The target was a four helix bundle protein from Flavobterium-derived sequence: MKINLKLTYDQIFAVSKLTHQVYDLPPTVNPNEKEMRSIAYDIADKFMNKYKSIIKKGDVFDKKKTYKMALKFNEAKGLYRIIFDLLGTVNDVYYRAILDRLKNEIEPQIL

Starting minibinder: MEKIKKKVKEAKEAKDDEEFYFVLKEIKAEVIKTKAELEEIAKDPKYSKEERETSQEYAELFADFIRAFSIFLPMMEKKAEAQQ

Backbone model:
């Protein structure tokens, strides 16, 4: 089962930056945390690769353009949780707002 | 603008992430140069009001691009280091 999201360039960048924090985490032996980190690495890779694709197309100057991203159900739940847990680390008011809107768009699809 | 377009094509044709990263650094450098040129046009009275305002709008867009790339390039470095 897959969840389809329609994202702006700014949302893709914001998710990439947010999820990239996973690379700053110290090692863990907790099995639940290891599983959550595995999902976070997958999301970070997926969004970083999408952002690279946008750069290669020269689309970074078209802020109105949107992009489809398909997430597996567990990836969408993971992204929701990551945004929920880490939104407070986002200092920029605009990026915080568009991440919050994304979180609210995901929530009904993972219930 | 032509130099930026050429560099974007090079990024599209990059063979691996290391080459892509290097080309992105070059794109950022060229965008910085072009933004400075646009800012000079924006305040030069020999250009029309429309030309000055358009140049300022593009300079502001380029500032956003520079900020985003200043964040994204270190992100690529951090990921590469974590996978070593």
């Amino acid at each position: 089962m897959k969840i389809n999201l329609k994202l702006t360039y700014d949302q893709i960048f914001a998710v990439s930056k947010l999820t990239h924090q996973v690379y700053d985490l110290p090692p863990t032996v907790n099995p639940n945390e290891k599983e959550m980190r595995s999902i976070a690495y997958d999301i970070a890779d997926k969004f970083m690769n999408k952002y690279k694709s946008i750069i290669k197309k020269g689309d970074v100057f078209d802020k109105k353009k949107t992009y489809k991203m398909a997430l597996k159900f567990n990836e969408a739940k993971g992204l929701y949780r990551i945004i929920f847990d880490l939104l407070g680390t986002v200092n920029d008011v605009y990026y915080r707002a568009i991440l919050d809107r994304l979180k609210n768009e995901i929530e009904p699809q993972i219930l | 603008m032509e130099k930026i377009k050429k560099k974007v094509k090079e990024a599209k044709e990059a063979k691996d992430d290391e080459e892509f990263y290097f080309v992105l650094k070059e794109i950022k450098a060229e965008v910085i140069k072009t933004k400075a040129e646009l800012e000079e046009i924006a305040k030069d009275p020999k250009y029309s009001k429309e030309e000055r305002e358009t140049s300022q709008e593009y300079a502001e867009l380029f500032a956003d691009f520079i900020r985003a790339f200043s964040i994204f390039l270190p992100m690529m470095e951090k990921k590469a280091e974590a996978q070593q």

All structures and outcomes described here were predicted by a model, and none was tested in the laboratory.

## Trial 1: position 68

The first replacement was A to Q at position 68, in binder helix 3, where alanine rested against target F13. It was predicted to stabilize the complex greatly. Glutamine kept that contact, packed against target Y9, and hydrogen-bonded to target Y9, D10, Y51 and Y95. Its amide, both a donor and an acceptor, probably satisfied polar groups beyond alanine's reach. This variant became the current lead.

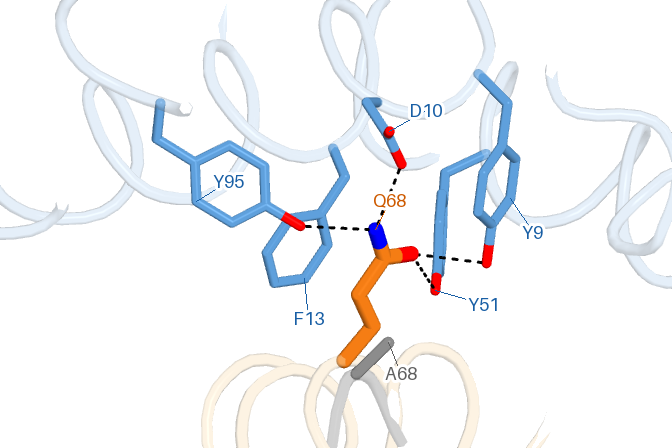
A to Q at position 68, with the old side chain in gray, the new one in orange, and target Y9, D10, F13, Y51 and Y95 in blue. In every panel, a dashed line is a polar contact in that particular model; the text follows the consensus of the predictions, so the two can differ.

## Trial 2: position 20

Binder F20, in helix 2, lay against target K52, I55 and K56. For F to D at position 20, the model expected binding to fall sharply. Aspartate formed salt bridges with both lysines but gave up the packing. Exposed charge pairs apparently could not substitute for a ring covering I55 and the lysines' hydrocarbon stems.

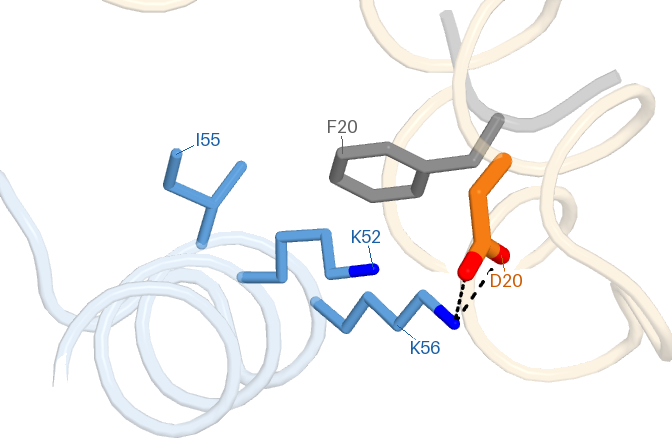
F to D at position 20, with target K52, I55 and K56.

## Trial 3: position 72

In helix 3, binder F72 contacted target M48, Y51 and K52. With F to I at position 72, the modelled binder fell far behind the current lead. Isoleucine touched target F13, M48 and Y51, but its branched shape probably filled the site less well than a flat ring.

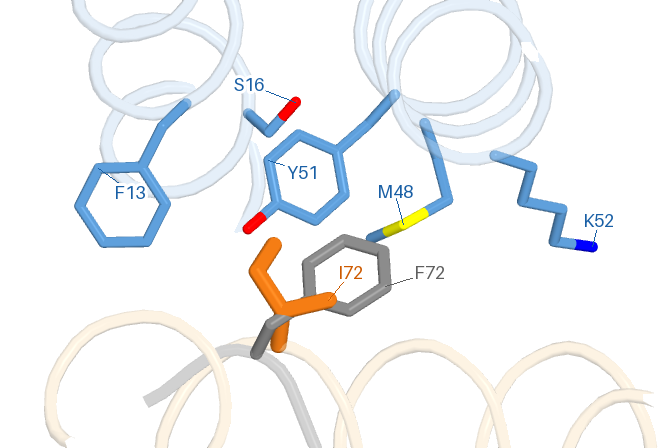
F to I at position 72, with target F13, M48, Y51 and K52.

## Trial 4: position 76

M to V at position 76 shortened a helix 3 side chain that leaned on target K52. The predicted outcome was a much less stable complex. Valine only grazed target M48, suggesting that methionine's reach mattered. Valine is also less suited to helices.

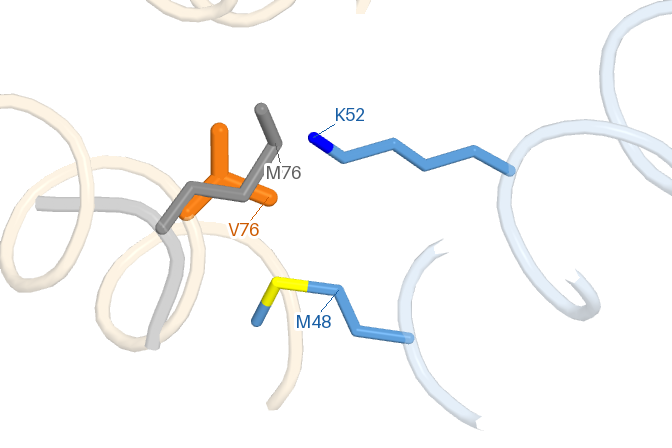
M to V at position 76, with target M48 and K52.

## Trial 5: position 12

Binder K12, in helix 1, packed against target K56. For K to T at position 12, binding was expected to fall. Threonine scarcely reached K56, so lysine's long stem may have provided useful packing despite the like charges.

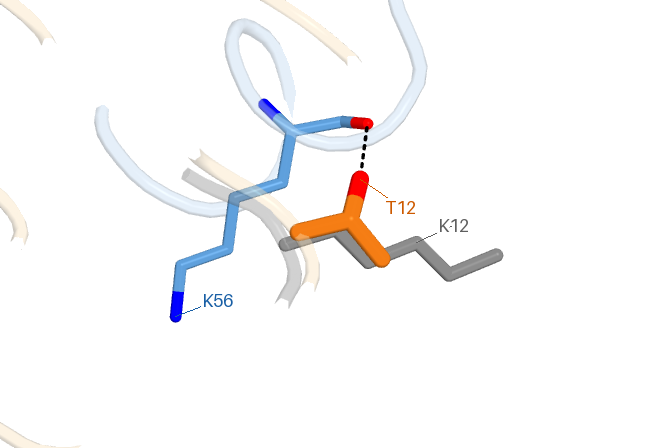
K to T at position 12, with target K56.

## Trial 6: position 79

Binder K79, late in helix 3, touched target Y23, formed a salt bridge with target D45 and sat near the like charge of target K52. With K to P at position 79, the binder was predicted to trail the current lead by a wide margin. Proline made no lasting target contact, and the backbone hydrogen bond from binder M75 to target H20 disappeared. Helix distortion probably compounded the loss of the salt bridge.

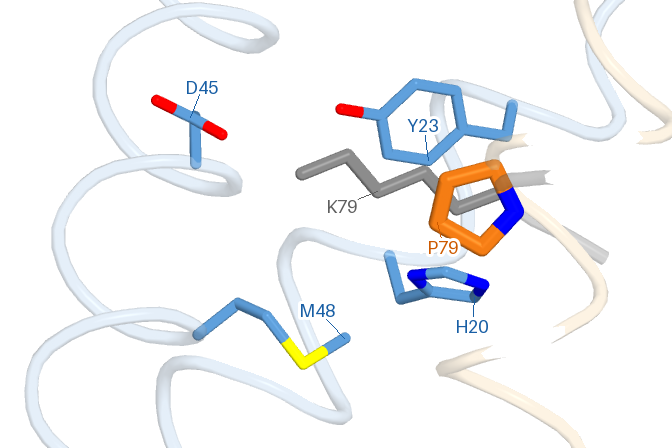
K to P at position 79, with target H20, Y23, D45 and M48.

## Trial 7: position 78

K to A at position 78 removed a helix 3 lysine that lay along target H20, Y23 and D24, forming a salt bridge with the last. The replacement destabilized the computed complex. Alanine merely brushed H20, and binder M75 again lost its backbone hydrogen bond. The missing charge pair and packing probably both contributed.

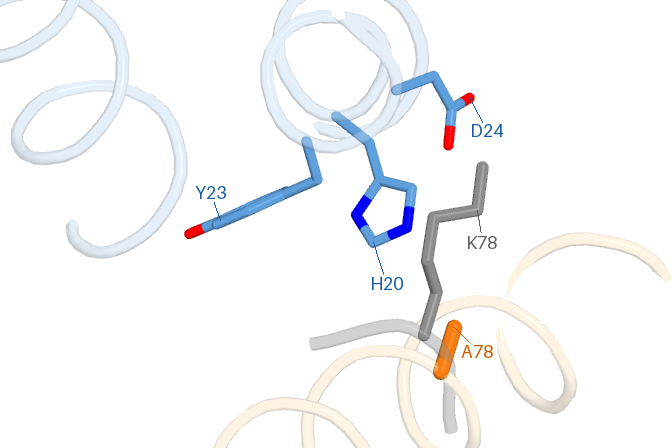
K to A at position 78, with target H20, Y23 and D24.

## Trial 8: position 75

Binder M75, in helix 3, nestled among target S16, K17, H20 and M48, with a backbone hydrogen bond to H20. For M to W at position 75, the model expected a steep drop in binding. Tryptophan retained K17, H20 and M48 but lost S16 and the hydrogen bond. The rigid indole probably fitted poorly where methionine could bend, and a new salt bridge between binder R67 and target D92 did not compensate.

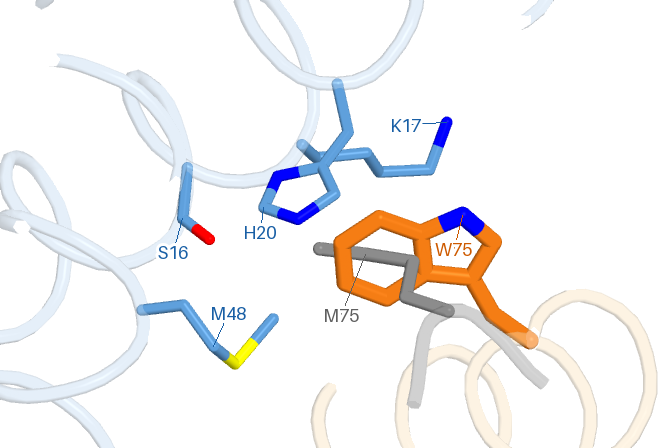
M to W at position 75, with target S16, K17, H20 and M48.

## Trial 9: tyrosine at 68

Q to Y at position 68 replaced the amide that hydrogen-bonded to target Y9, D10, Y51 and Y95. This was predicted to destabilize the complex severely. Tyrosine packed against target Y9, F13 and Y95 but kept hydrogen bonds only to D10 and Y95. Binder L61 and M76 also lost contacts, suggesting that the larger ring disturbed the seating of the helix.

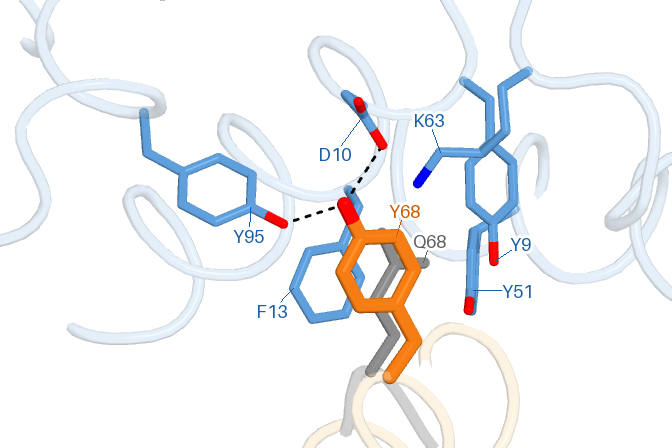
Q to Y at position 68, with target Y9, D10, F13, Y51 and Y95.

## Trial 10: arginine at 68

Q to R at position 68 altered the same hydrogen-bonding glutamine. Binding was expected to fall markedly. Arginine still packed against target Y9 and F13 and bonded to target Y51 and the V60 backbone, but the bonds to Y9, D10 and Y95 were gone. Its charge also lay near target K63, which probably added repulsion.

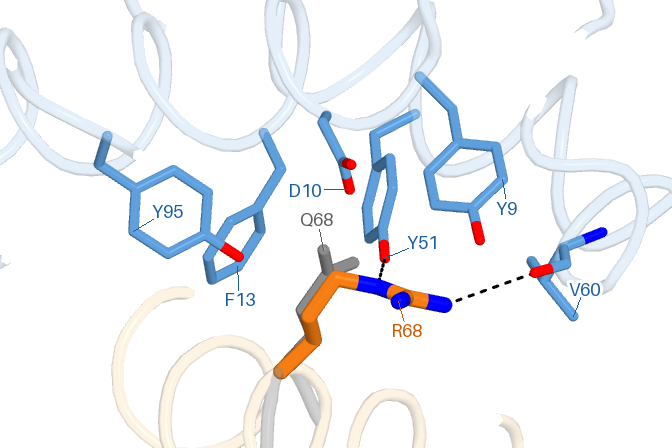
Q to R at position 68, with target Y9, D10, F13, Y51, V60 and Y95.

## Trial 11: proline at 68

With Q to P at position 68, proline took over from the glutamine bonded to target D10 and the nearby tyrosines. The modelled binder greatly underperformed the current lead. It could not be placed reliably on the target, so no contacts could be assigned. Proline lacks glutamine's polar side chain and may also have kinked helix 3.

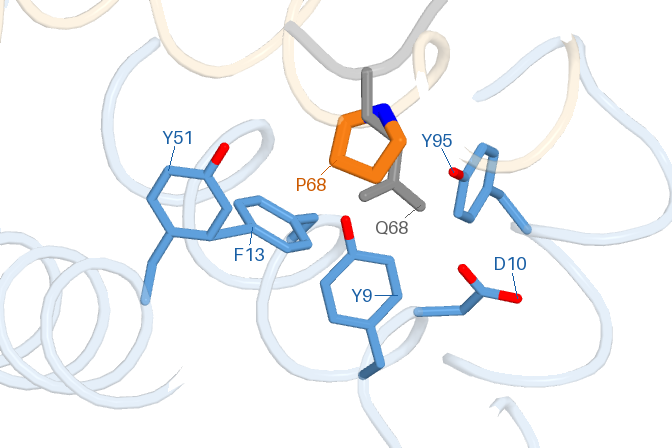
Q to P at position 68, with target Y9, D10, F13, Y51 and Y95.

## Trial 12: tryptophan at 68

Q to W at position 68 put an indole where glutamine sat against target Y9 and F13. The predicted complex was far less stable. Again the binding geometry was too uncertain to interpret, although tryptophan was plausibly too bulky and unable to reproduce the amide's hydrogen bonds.

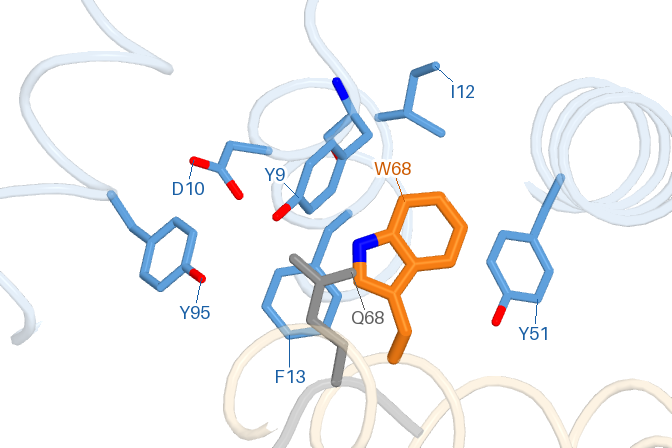
Q to W at position 68, with target Y9, D10, F13, Y51 and Y95.

## Trial 13: position 24

Binder L24, in helix 2, touched target I55. For L to F at position 24, the model expected weaker binding. Phenylalanine also touched I55, while target F61 gained contact with binder I4 and lost it with binder L61. These contacts did not clearly explain the decline.

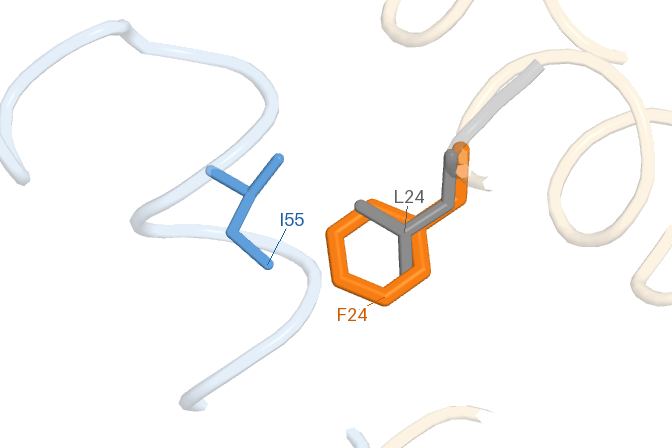
L to F at position 24, with target I55.

## Trial 14: position 64

Binder D64, in helix 3, packed against target K63 and formed a salt bridge with it. With D to H at position 64, the binder was predicted to outbind the current lead. Histidine lay against target Y9 and K63 and hydrogen-bonded to target D10, while binder I4 reached target F61. The new bond, and the removal of a negative charge near D10, may have outweighed the lost salt bridge. H64 joined Q68 in the current lead.

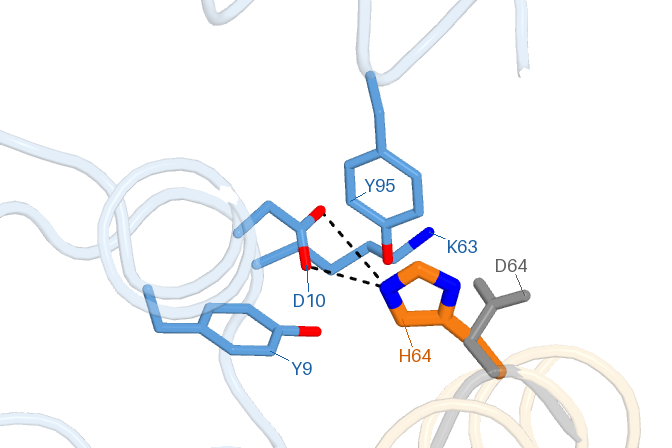
D to H at position 64, with target Y9, D10, K63 and Y95.

## Trial 15: threonine at 20

F to T at position 20 exchanged the ring covering target K52, I55 and K56 for a small polar group. It strongly destabilized the modelled complex. Threonine touched and hydrogen-bonded to K56 but no longer reached K52 or I55. As with aspartate, a polar interaction seemed a poor trade for broad hydrophobic contact.

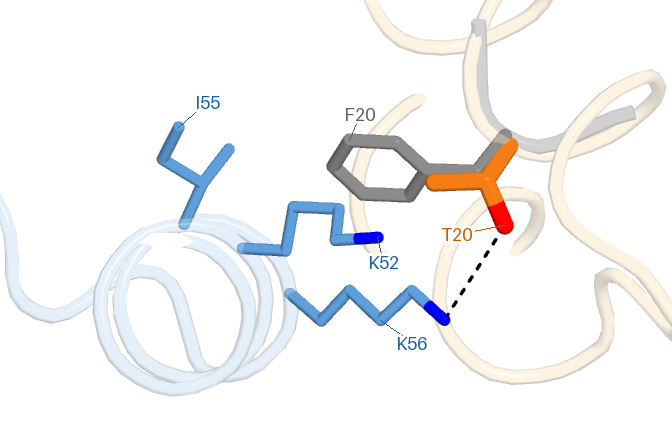
F to T at position 20, with target K52, I55 and K56.

## Trial 16: position 65

Binder F65, in helix 3, contacted target Y9 and the target loop residues V60 and F61. For F to N at position 65, the model expected binding to rise. Asparagine kept the loop packing and hydrogen-bonded to Y9 and the V60 backbone. Either these bonds or its smaller size could have helped. N65 was carried forward with H64 and Q68.

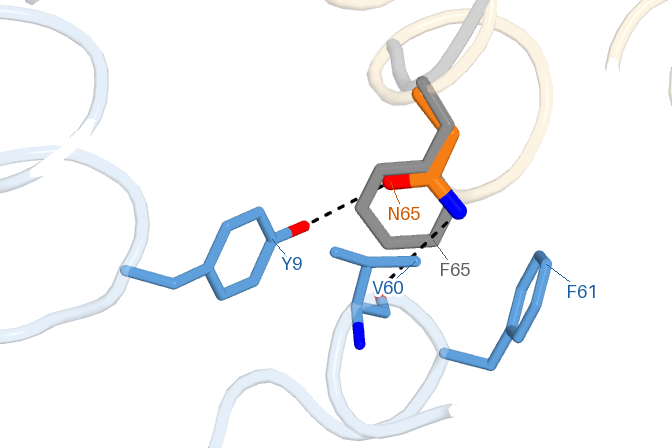
F to N at position 65, with target Y9, V60 and F61.

## Trial 17: tyrosine at 72

F to Y at position 72 added a hydroxyl to the ring resting on target M48, Y51 and K52. The binder was predicted to roughly match the current lead. Tyrosine packed against M48 and Y51 and hydrogen-bonded to the M48 backbone. Taken with the isoleucine trial, this suggested that the ring mattered and the hydroxyl added little. The lead kept F72.

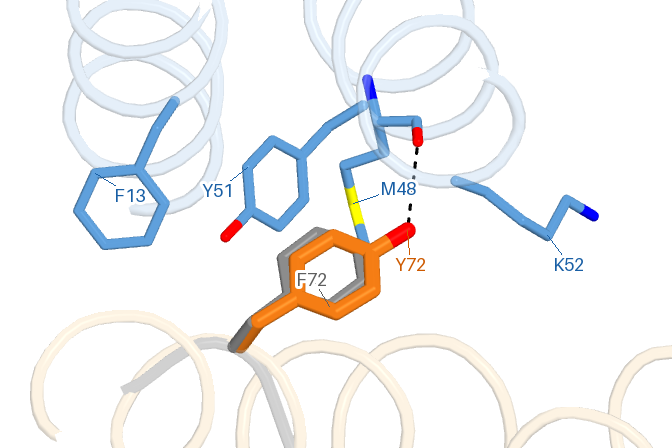
F to Y at position 72, with target F13, M48, Y51 and K52.

## Trial 18: isoleucine at 65

N to I at position 65 replaced the amide bonded to target Y9 and the target V60 backbone. Predicted stability was essentially unchanged. Isoleucine packed against target V60 and F61 without hydrogen bonds, so asparagine's advantage over phenylalanine may have owed more to size than to polarity. The lead kept N65.

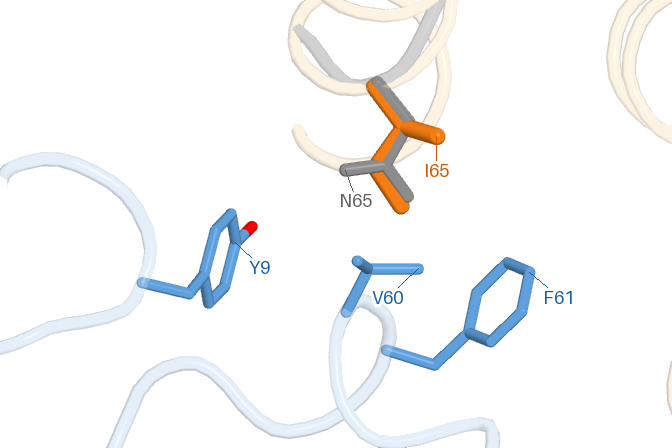
N to I at position 65, with target Y9, V60 and F61.

## Final design

The best predicted binder combined H64, N65 and Q68: MEKIKKKVKEAKEAKDDEEFYFVLKEIKAEVIKTKAELEEIAKDPKYSKEERETSQEYAELFAHNIRQFSIFLPMMEKKAEAQQ

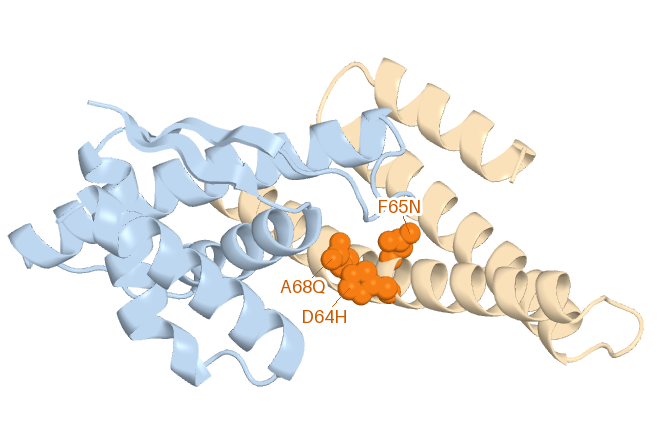
The final complex, with the target in pale blue, the binder in pale orange, and side chains that differ from the start as orange spheres.

## What the target wants

The predictions favored an interface carried mainly by binder helix 3. Position 68 called for glutamine, bonded to target D10 and the surrounding tyrosines, and every alternative tried there fared far worse. Nearby, histidine was preferred to aspartate at 64, and a medium-sized side chain, polar or not, suited 65. Further along, the model favored an aromatic ring at 72, flexible methionines at 75 and 76, and lysines at 78 and 79 facing target D24 and D45. On the other helices, it preferred binder K12, F20 and L24 against the patch formed by target K52, I55 and K56.

The predictions argued against trading the ring at binder position 20 for a small polar group, shortening the side chains at 12, 76 or 78, placing large rings at 24, 68 or 75, and putting proline into helix 3.